User: The target is 39S ribosomal protein L53, mitochondrial-like, from Myida.

Target sequence: MVFKPKHLSDIAKLSMVLKDFHLKPVKTLTFSFDPFESNTKSIRDCLQILTSKRVKREGAPRYKIDVRSDRSHPHIDVDFNDGHKIIFKTEHLKPYDVVSRLDVFCKAKDTSLGEADIALTKMAGKQKRKK

Starting nanobody, numbered sequentially along the chain: QVQLVESGGGSVQAGGSLRLSCAASGSDSDIILYGWFRQAPGKEREGVAALNADDGKTYYADSVKGRFTVSLDNAKNTVYLQMNSLKPEDTALYYCAAFDMNLIPNGHSSLFGYWGQGTQVTVSA

Computed backbone of the complex, before any changes:
Amino acid sequence: MVFKPKHLSDIAKLSMVLKDFHLKPVKTLTFSFDPFESNTKSIRDCLQILTSKRVKREGAPRYKIDVRSDRSHPHIDVDFNDGHKIIFKTEHLKPYDVVSRLDVFCKAKDTSLGEADIALTKMAGKQKRKK
Amino acid sequence: QVQLVESGGGSVQAGGSLRLSCAASGSDSDIILYGWFRQAPGKEREGVAALNADDGKTYYADSVKGRFTVSLDNAKNTVYLQMNSLKPEDTALYYCAAFDMNLIPNGHSSLFGYWGQGTQVTVSA
Repeated sequence: MVFKPKHLSDIAKLSMVLKDFHLKPVKTLTFSFDPFESNTKSIRDCLQILTSKRVKREGAPRYKIDVRSDRSHPHIDVDFNDGHKIIFKTEHLKPYDVVSRLDVFCKAKDTSLGEADIALTKMAGKQKRKK
Repeated sequence: QVQLVESGGGSVQAGGSLRLSCAASGSDSDIILYGWFRQAPGKEREGVAALNADDGKTYYADSVKGRFTVSLDNAKNTVYLQMNSLKPEDTALYYCAAFDMNLIPNGHSSLFGYWGQGTQVTVSA
């Protein structure tokens, strides 16, 4: 029997990224949007994913919501514990684009904690879940 | 879960006023954004007003600016929509909505995950 690789949907790709996803290096996530504009589907989906109980259990950053009325484009500002910042302009990004890219940054910032991270990750998995 | 209970709808003549109320309740609630929406027969639902519960900032659709005021009583977890100078085109089913930080994702829905039952506002000429 020939093994055929599967084509993955954006939802399936997102699910795979979320399996070991964490926000531990992130200090603050700020979600900026105009609630009456039609271009807010992606930032809404990102907000729901990034504030989910599963993600919060691994260590939650500070969440800020910047509600605007100036027809500004939606964006997510990520402020890392090390002082670095990135911005996702979500109008033309799918949730997978945002989460997968954020995962890359978060994992890159954990490389200095390699073997110590294994121990800390085990301890973090036993930490009391946040609300 | 967040529960929203609306009241204050009714019939009024053009130029009149109504005040809608929306009482929010629920365990584990962390509502950060309240919204008012309306839907007239045969039309898509549209946003009317929003209030950020953290900083009190308010936002209005152009069609209601200067006539409608949204406010929040934090002690009662109740959001209000004061509607003045009502016009027949304001006739619609009005919904209270909330965005809660503990909302479970449901994909392609609006930003707001919790909705009231709606209260009818009818403005006669």

Reply: The structures and outcomes here all come from computer prediction, with no experimental measurement behind them.

User: What does L111I do in the binder's CDR3?

Reply: It is predicted to be advantageous, and this design becomes the reference. Leu111 rests against the target's Phe33 and Arg44. Ile111 keeps those contacts, adds target Pro35, and forms a hydrogen bond from its backbone to target Thr40. Elsewhere, binder Met101 gains contact with target Leu47, while binder Tyr59 loses target Arg68. Isoleucine is just as hydrophobic as leucine but branches closer to the backbone, a shape that seems to fit this patch better.

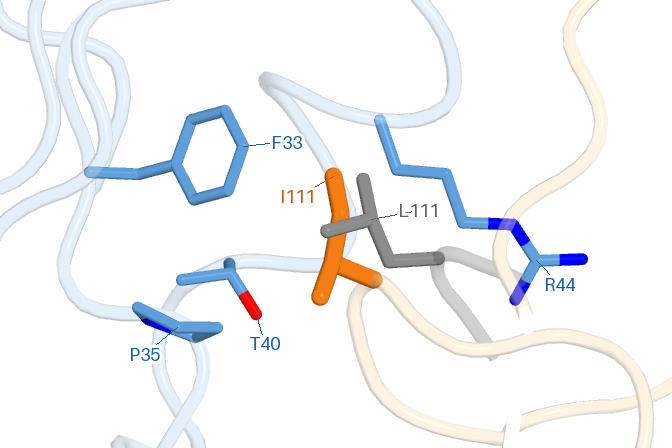
L111I beside target Phe33, Pro35, Thr40 and Arg44, with the old side chain in gray, the new one in orange and target residues in blue. Throughout, dashed lines are the polar contacts of just the one model drawn; only those that persist from model to model count as bonds in the text.

User: What about Y59E, in CDR2?

Reply: The prediction is that it is damaging, so the reference stays. Binder Tyr59 lies against the target's Val67 and Ser69. Glu59 still reaches both, adds target Arg68 and hydrogen-bonds to Ser69, while binder Asn52 gains a hydrogen bond to the backbone of target Ile65. More contacts do not make a better design here. One possible reason is that a charged carboxylate covers the nonpolar Val67 less well than a hydrophobic side chain does.

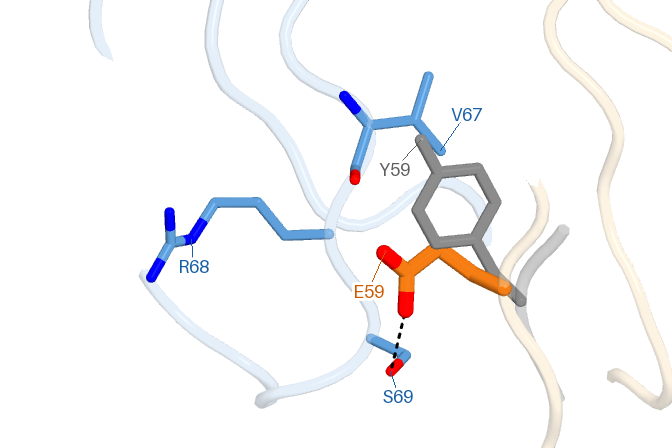
Y59E with the target's Val67, Arg68 and Ser69.

User: How does L33Y in CDR1 fare?

Reply: It is predicted to be severely damaging, and Leu33 is kept. In the reference, this binder leucine sits among the target's Phe33, Pro35 and Val67, all nonpolar. With tyrosine, no reliable binding arrangement emerges, so there are no new contacts to read. A longer, rigid ring with a polar tip may be too much for the space.

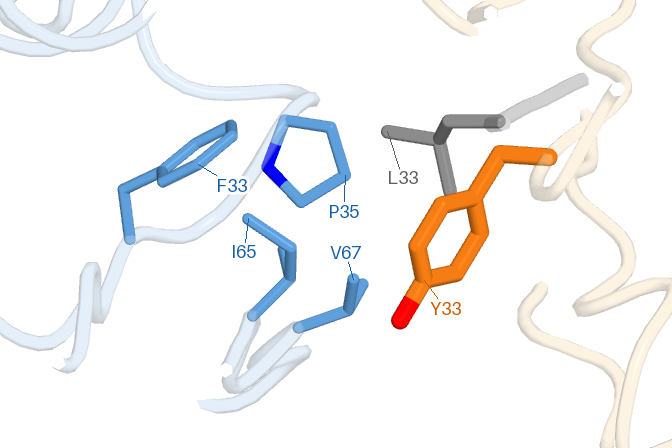
L33Y near target Phe33, Pro35, Ile65 and Val67.

User: And S109P, in CDR3?

Reply: On this reference, the proline is predicted to be damaging and is not carried forward. Binder Ser109 only grazes target Lys41, and Pro109 only grazes target Arg44. The other changes are elsewhere: binder Ile111 loses its backbone hydrogen bond to target Thr40, and binder Met101 trades target Leu47 for Tyr63. Proline restricts the backbone, and with these neighbours it may shift the loop without making a useful contact of its own.

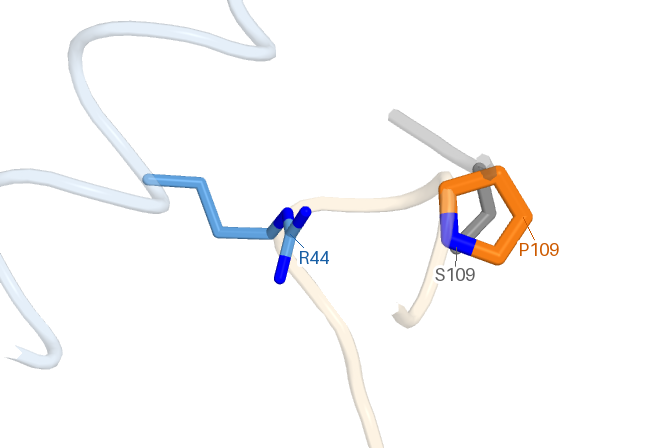
S109P next to the target's Arg44.

User: What happens with A50G, in CDR2?

Reply: A strongly damaging effect is predicted, and the reference is unchanged. The methyl group of binder Ala50 touches the ring of target Phe36, and the glycine design cannot be placed on the target with confidence. Glycine removes that small hydrophobic contact and makes the backbone more flexible, either of which could account for the result.

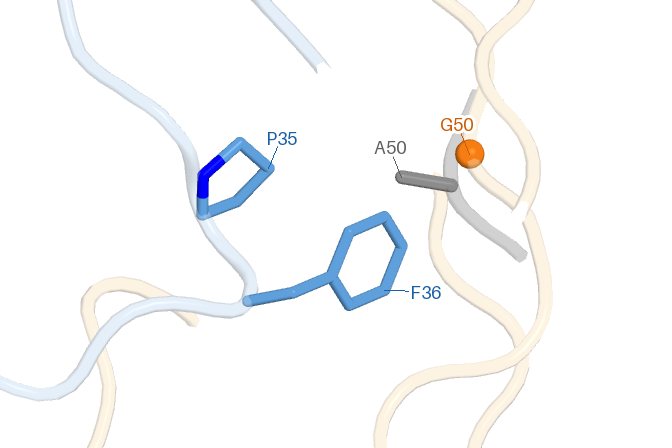
A50G with target Pro35 and Phe36.

User: What does Y59N/I111D do?

Reply: The pair is predicted to be highly damaging, so both edits are dropped. In the reference, binder Tyr59 covers target Val67 and Ser69, and binder Ile111 sits against target Phe33, Pro35 and Arg44. The new design has no dependable modelled complex. Both edits put short polar groups where there is nonpolar packing, and burying an aspartate beside Phe33 would probably be costly even with Arg44 nearby. Neither edit is tested alone, so the blame cannot be divided.

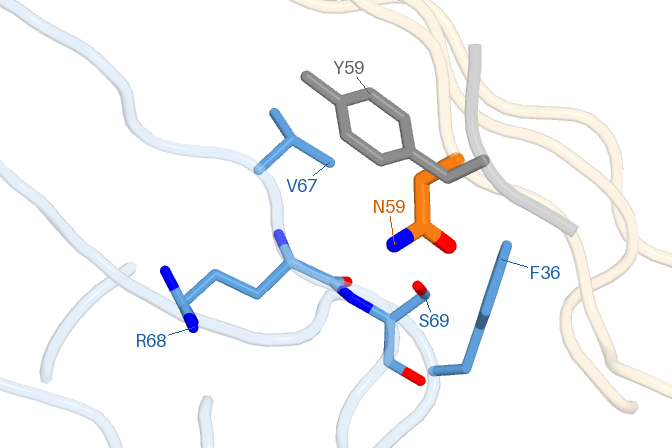
Y59N near the target's Phe36, Val67, Arg68 and Ser69.

User: How about N52L/L103A, in CDR2 and CDR3?

Reply: Together they are predicted to be advantageous, giving a new reference that also keeps Ile111. Binder Asn52 only brushes target Ile65 and Val67, whereas Leu52 settles against Val67, which binder Leu33 stops touching. Binder Leu103 has no consistent target contact, but Ala103 hydrogen-bonds through its backbone to target Gln48. The backbone of binder Asp100 also bonds to Gln48, and that of binder Ser109 to the backbone of target Lys41.

Leucine plausibly suits the hydrophobic valine, and the smaller alanine may let CDR3 approach the target's helix. The credit belongs to the pair.

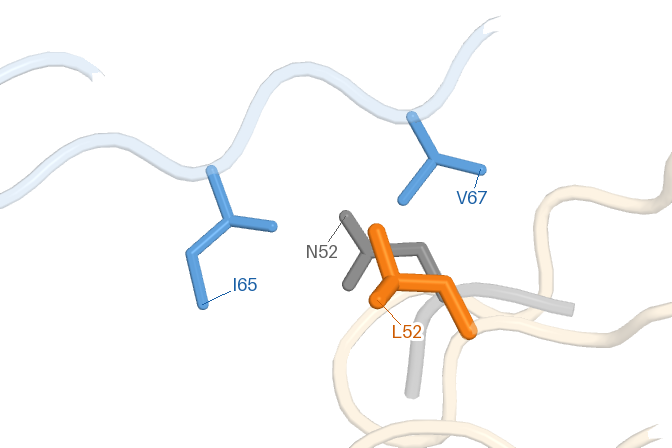
N52L beside target Ile65 and Val67.

User: What is the effect of F112L, in CDR3?

Reply: It is predicted to be very damaging, and Phe112 stays. This binder residue lies against target Pro35, and with leucine the prediction finds no convincing way for the proteins to meet. Aromatic rings often stack well on proline, so the flat ring may matter more than hydrophobicity alone. It might also help hold CDR3 in shape.

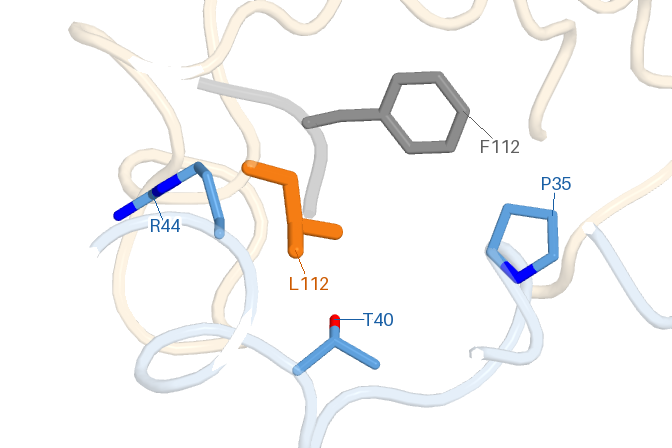
F112L laid onto the reference's pose, with target Pro35, Thr40 and Arg44.

User: And the combination Y59L/F112L?

Reply: This too is predicted to be strongly damaging and is set aside, although it does yield contacts to examine. Binder Leu59 keeps the tyrosine's contacts with target Val67 and Ser69 and adds Pro35, Phe36 and Arg68. Binder Lys57 gains a hydrogen bond to the Val67 backbone, and binder Met101 reaches target Thr51. However, binder Leu112 only skims target Pro35 and Arg44, and binder Leu33 loses Pro35. Since F112L is so costly alone, it is the likelier cause, and the extra packing at binder position 59 does not make up for it.

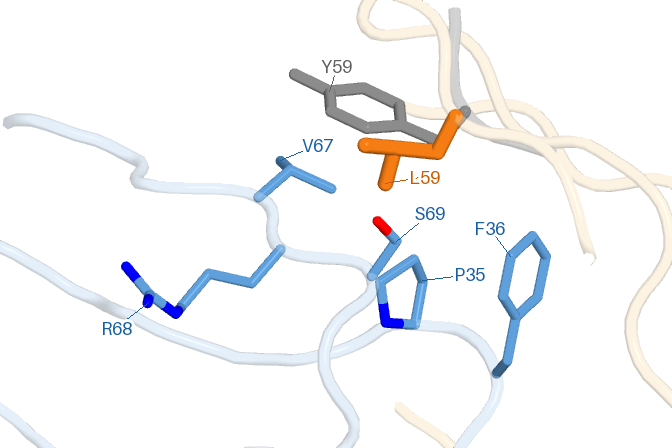
Y59L with the target's Pro35, Phe36, Val67, Arg68 and Ser69.

User: What comes of L33F/F112E?

Reply: The predicted effect is severely damaging, and neither edit is kept. Binder Leu33 touches target Phe33 and Pro35 in the reference, and binder Phe112 also touches Pro35. No trustworthy arrangement is found once both are replaced. Phenylalanine may crowd binder position 33, as tyrosine seems to, and glutamate puts a charge where a ring covers the proline. Either could be enough.

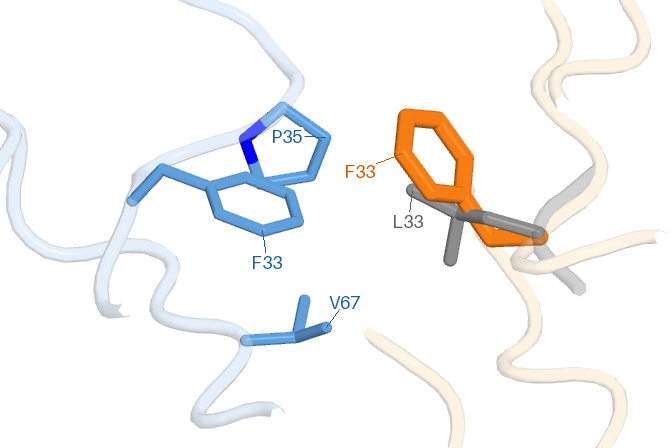
L33F laid onto the reference's pose, with target Phe33, Pro35 and Val67.

User: How does F99Q/A103G/G113N turn out, all in CDR3?

Reply: This set is predicted to be highly damaging, leaving the reference as it is. Before the edits, binder Phe99 lies across target Arg44, Leu47 and Gln48, the backbone of binder Ala103 bonds to Gln48, and binder Gly113 is only in faint contact with Arg44. Afterwards, the complex is too uncertain to interpret. Glutamine gives up a broad hydrophobic face and glycine may loosen the loop, but this design cannot separate the effects of its edits.

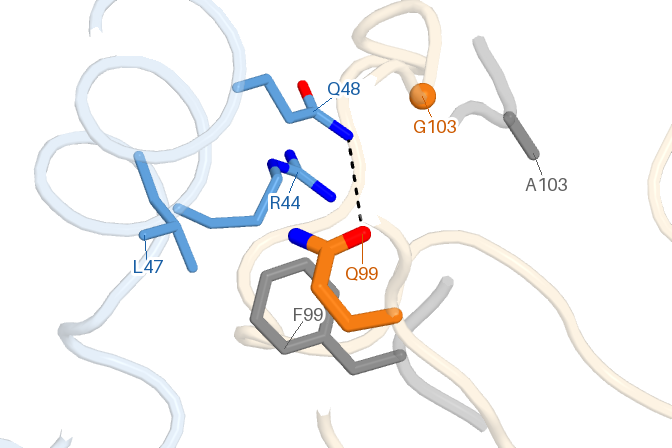
F99Q and A103G near target Arg44, Leu47 and Gln48.

User: What about G113N on its own?

Reply: Alone it is predicted to be advantageous, and it joins the reference. Where binder Gly113 hardly reaches target Arg44, Asn113 has a side chain to lay against it. The backbone of binder Asn106 gains a hydrogen bond to Arg44, and binder Met101 gains a backbone bond to target Gln48 and contact with Thr51. The bonds from binder Asp100 to Gln48 and from binder Ser109 to target Lys41 are lost.

The asparagine seems to help the loop close around the arginine. This also suggests that the previous design suffers from F99Q, A103G or both.

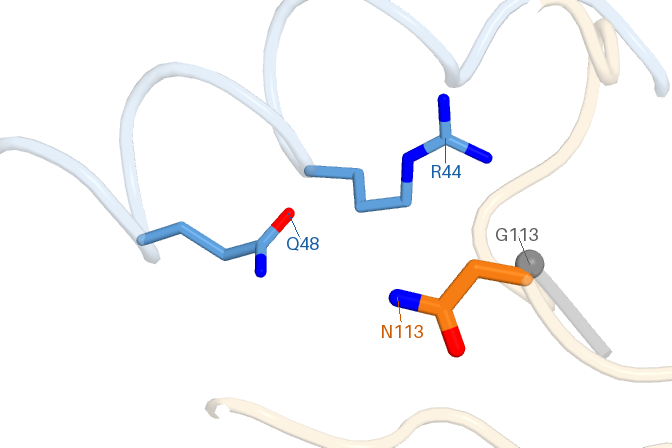
G113N with the target's Arg44 and Gln48.

User: What does M101L/H108D/S109P do in CDR3?

Reply: The combination is predicted to be advantageous and becomes the reference. Binder Leu101 keeps the methionine's contact with target Leu47 and its backbone bond to Gln48, but loses Thr51. Binder Asp108 bonds to target Arg44 through its backbone, as His108 does, and its negative charge may suit the arginine. Binder Ser109 only brushes the target from Ser38 to Lys41, whereas Pro109 rests on Ser38 and that position now makes backbone-to-backbone hydrogen bonds with Thr40 and Lys41. Binder Phe112 also gains a backbone bond to Arg44.

S109P alone is predicted to be damaging on an earlier reference, so its effect probably depends on the surrounding loop. No single edit can take the credit here.

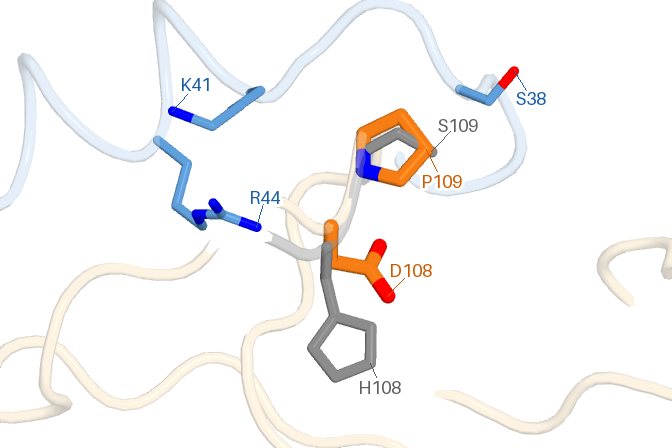
S109P and H108D beside target Ser38, Lys41 and Arg44.

User: And Y59L by itself?

Reply: It is predicted to be tolerated, with no clear change, so Tyr59 remains. The binder's tyrosine now touches only target Val67, while leucine also reaches Pro35, Phe36 and Arg68. Binder Lys57 gains contact with Val67 and a hydrogen bond to its backbone, and binder Phe99 touches target Gln48. The contacts do not explain why these additions bring no gain. The result does suggest that a nonaromatic hydrophobic residue can serve here, and it supports F112L as the problem in Y59L/F112L.

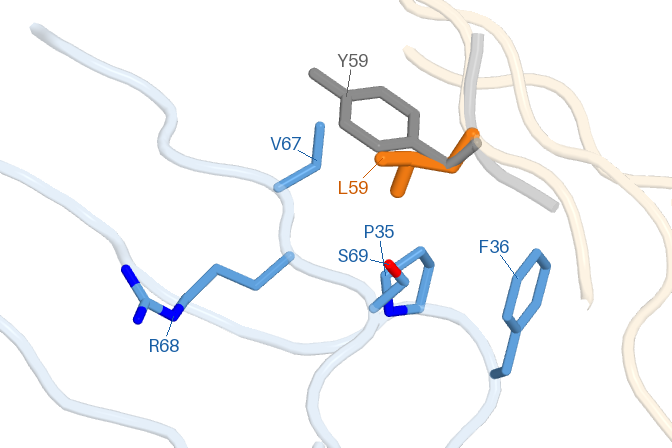
Y59L among target Pro35, Phe36, Val67, Arg68 and Ser69.

User: How does L52Y in CDR2 compare?

Reply: The tyrosine is predicted to be tolerated, about level with the reference, which keeps Leu52. Binder Leu52 touches target Val67, and Tyr52 covers both Val67 and Ile65, while binder Leu33 regains Val67. There appears to be room for a ring here, but the wider contact brings no predicted benefit.

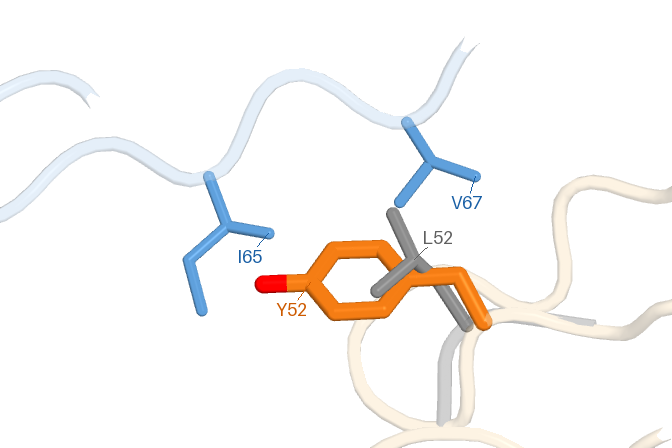
L52Y with the target's Ile65 and Val67.

User: Which design is best overall, and what does this target want from a binder?

Reply: The best carries N52L/M101L/L103A/H108D/S109P/L111I/G113N. It has a confidently modelled interface and is predicted to be far better than the starting nanobody.

Its sequence: QVQLVESGGGSVQAGGSLRLSCAASGSDSDIILYGWFRQAPGKEREGVAALLADDGKTYYADSVKGRFTVSLDNAKNTVYLQMNSLKPEDTALYYCAAFDLNAIPNGDPSIFNYWGQGTQVTVSA

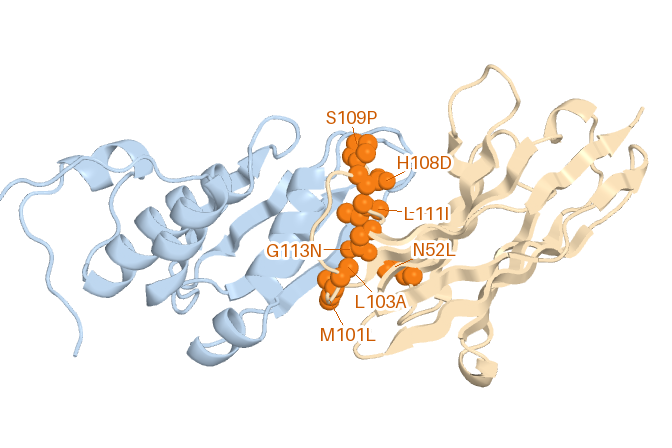
The whole final complex, with the target in pale blue, the binder in pale orange and side chains that differ from the start as orange spheres.

The predictions favor a binder that covers the target's nonpolar Phe33, Pro35, Phe36 and Val67 with closely fitted side chains. On the binder, that means leucine at 33, alanine at 50, isoleucine at 111 and phenylalanine at 112, with framework Phe37 also touching target Phe36. Binder positions 52 and 59, beside target Val67, are more forgiving, and each accepts leucine or tyrosine.

They also favor a CDR3 that wraps the target's helix. Binder Phe99 and Leu101 cover target Leu47, and the backbones of Leu101 and the small Ala103 bond to target Gln48. Target Arg44 is the hub, with binder Asn113 against it and backbone hydrogen bonds from binder Asn106, Asp108, Ser110 and Phe112. Binder Pro109 fits against target Ser38, Thr40 and Lys41, though it is favored only in the edited loop.

The predictions argue against aromatic rings at binder position 33, glycine at 50, glutamate at 59 and losing the ring at 112. Polar replacements at 99 and 111 look risky too, although they appear only alongside other edits.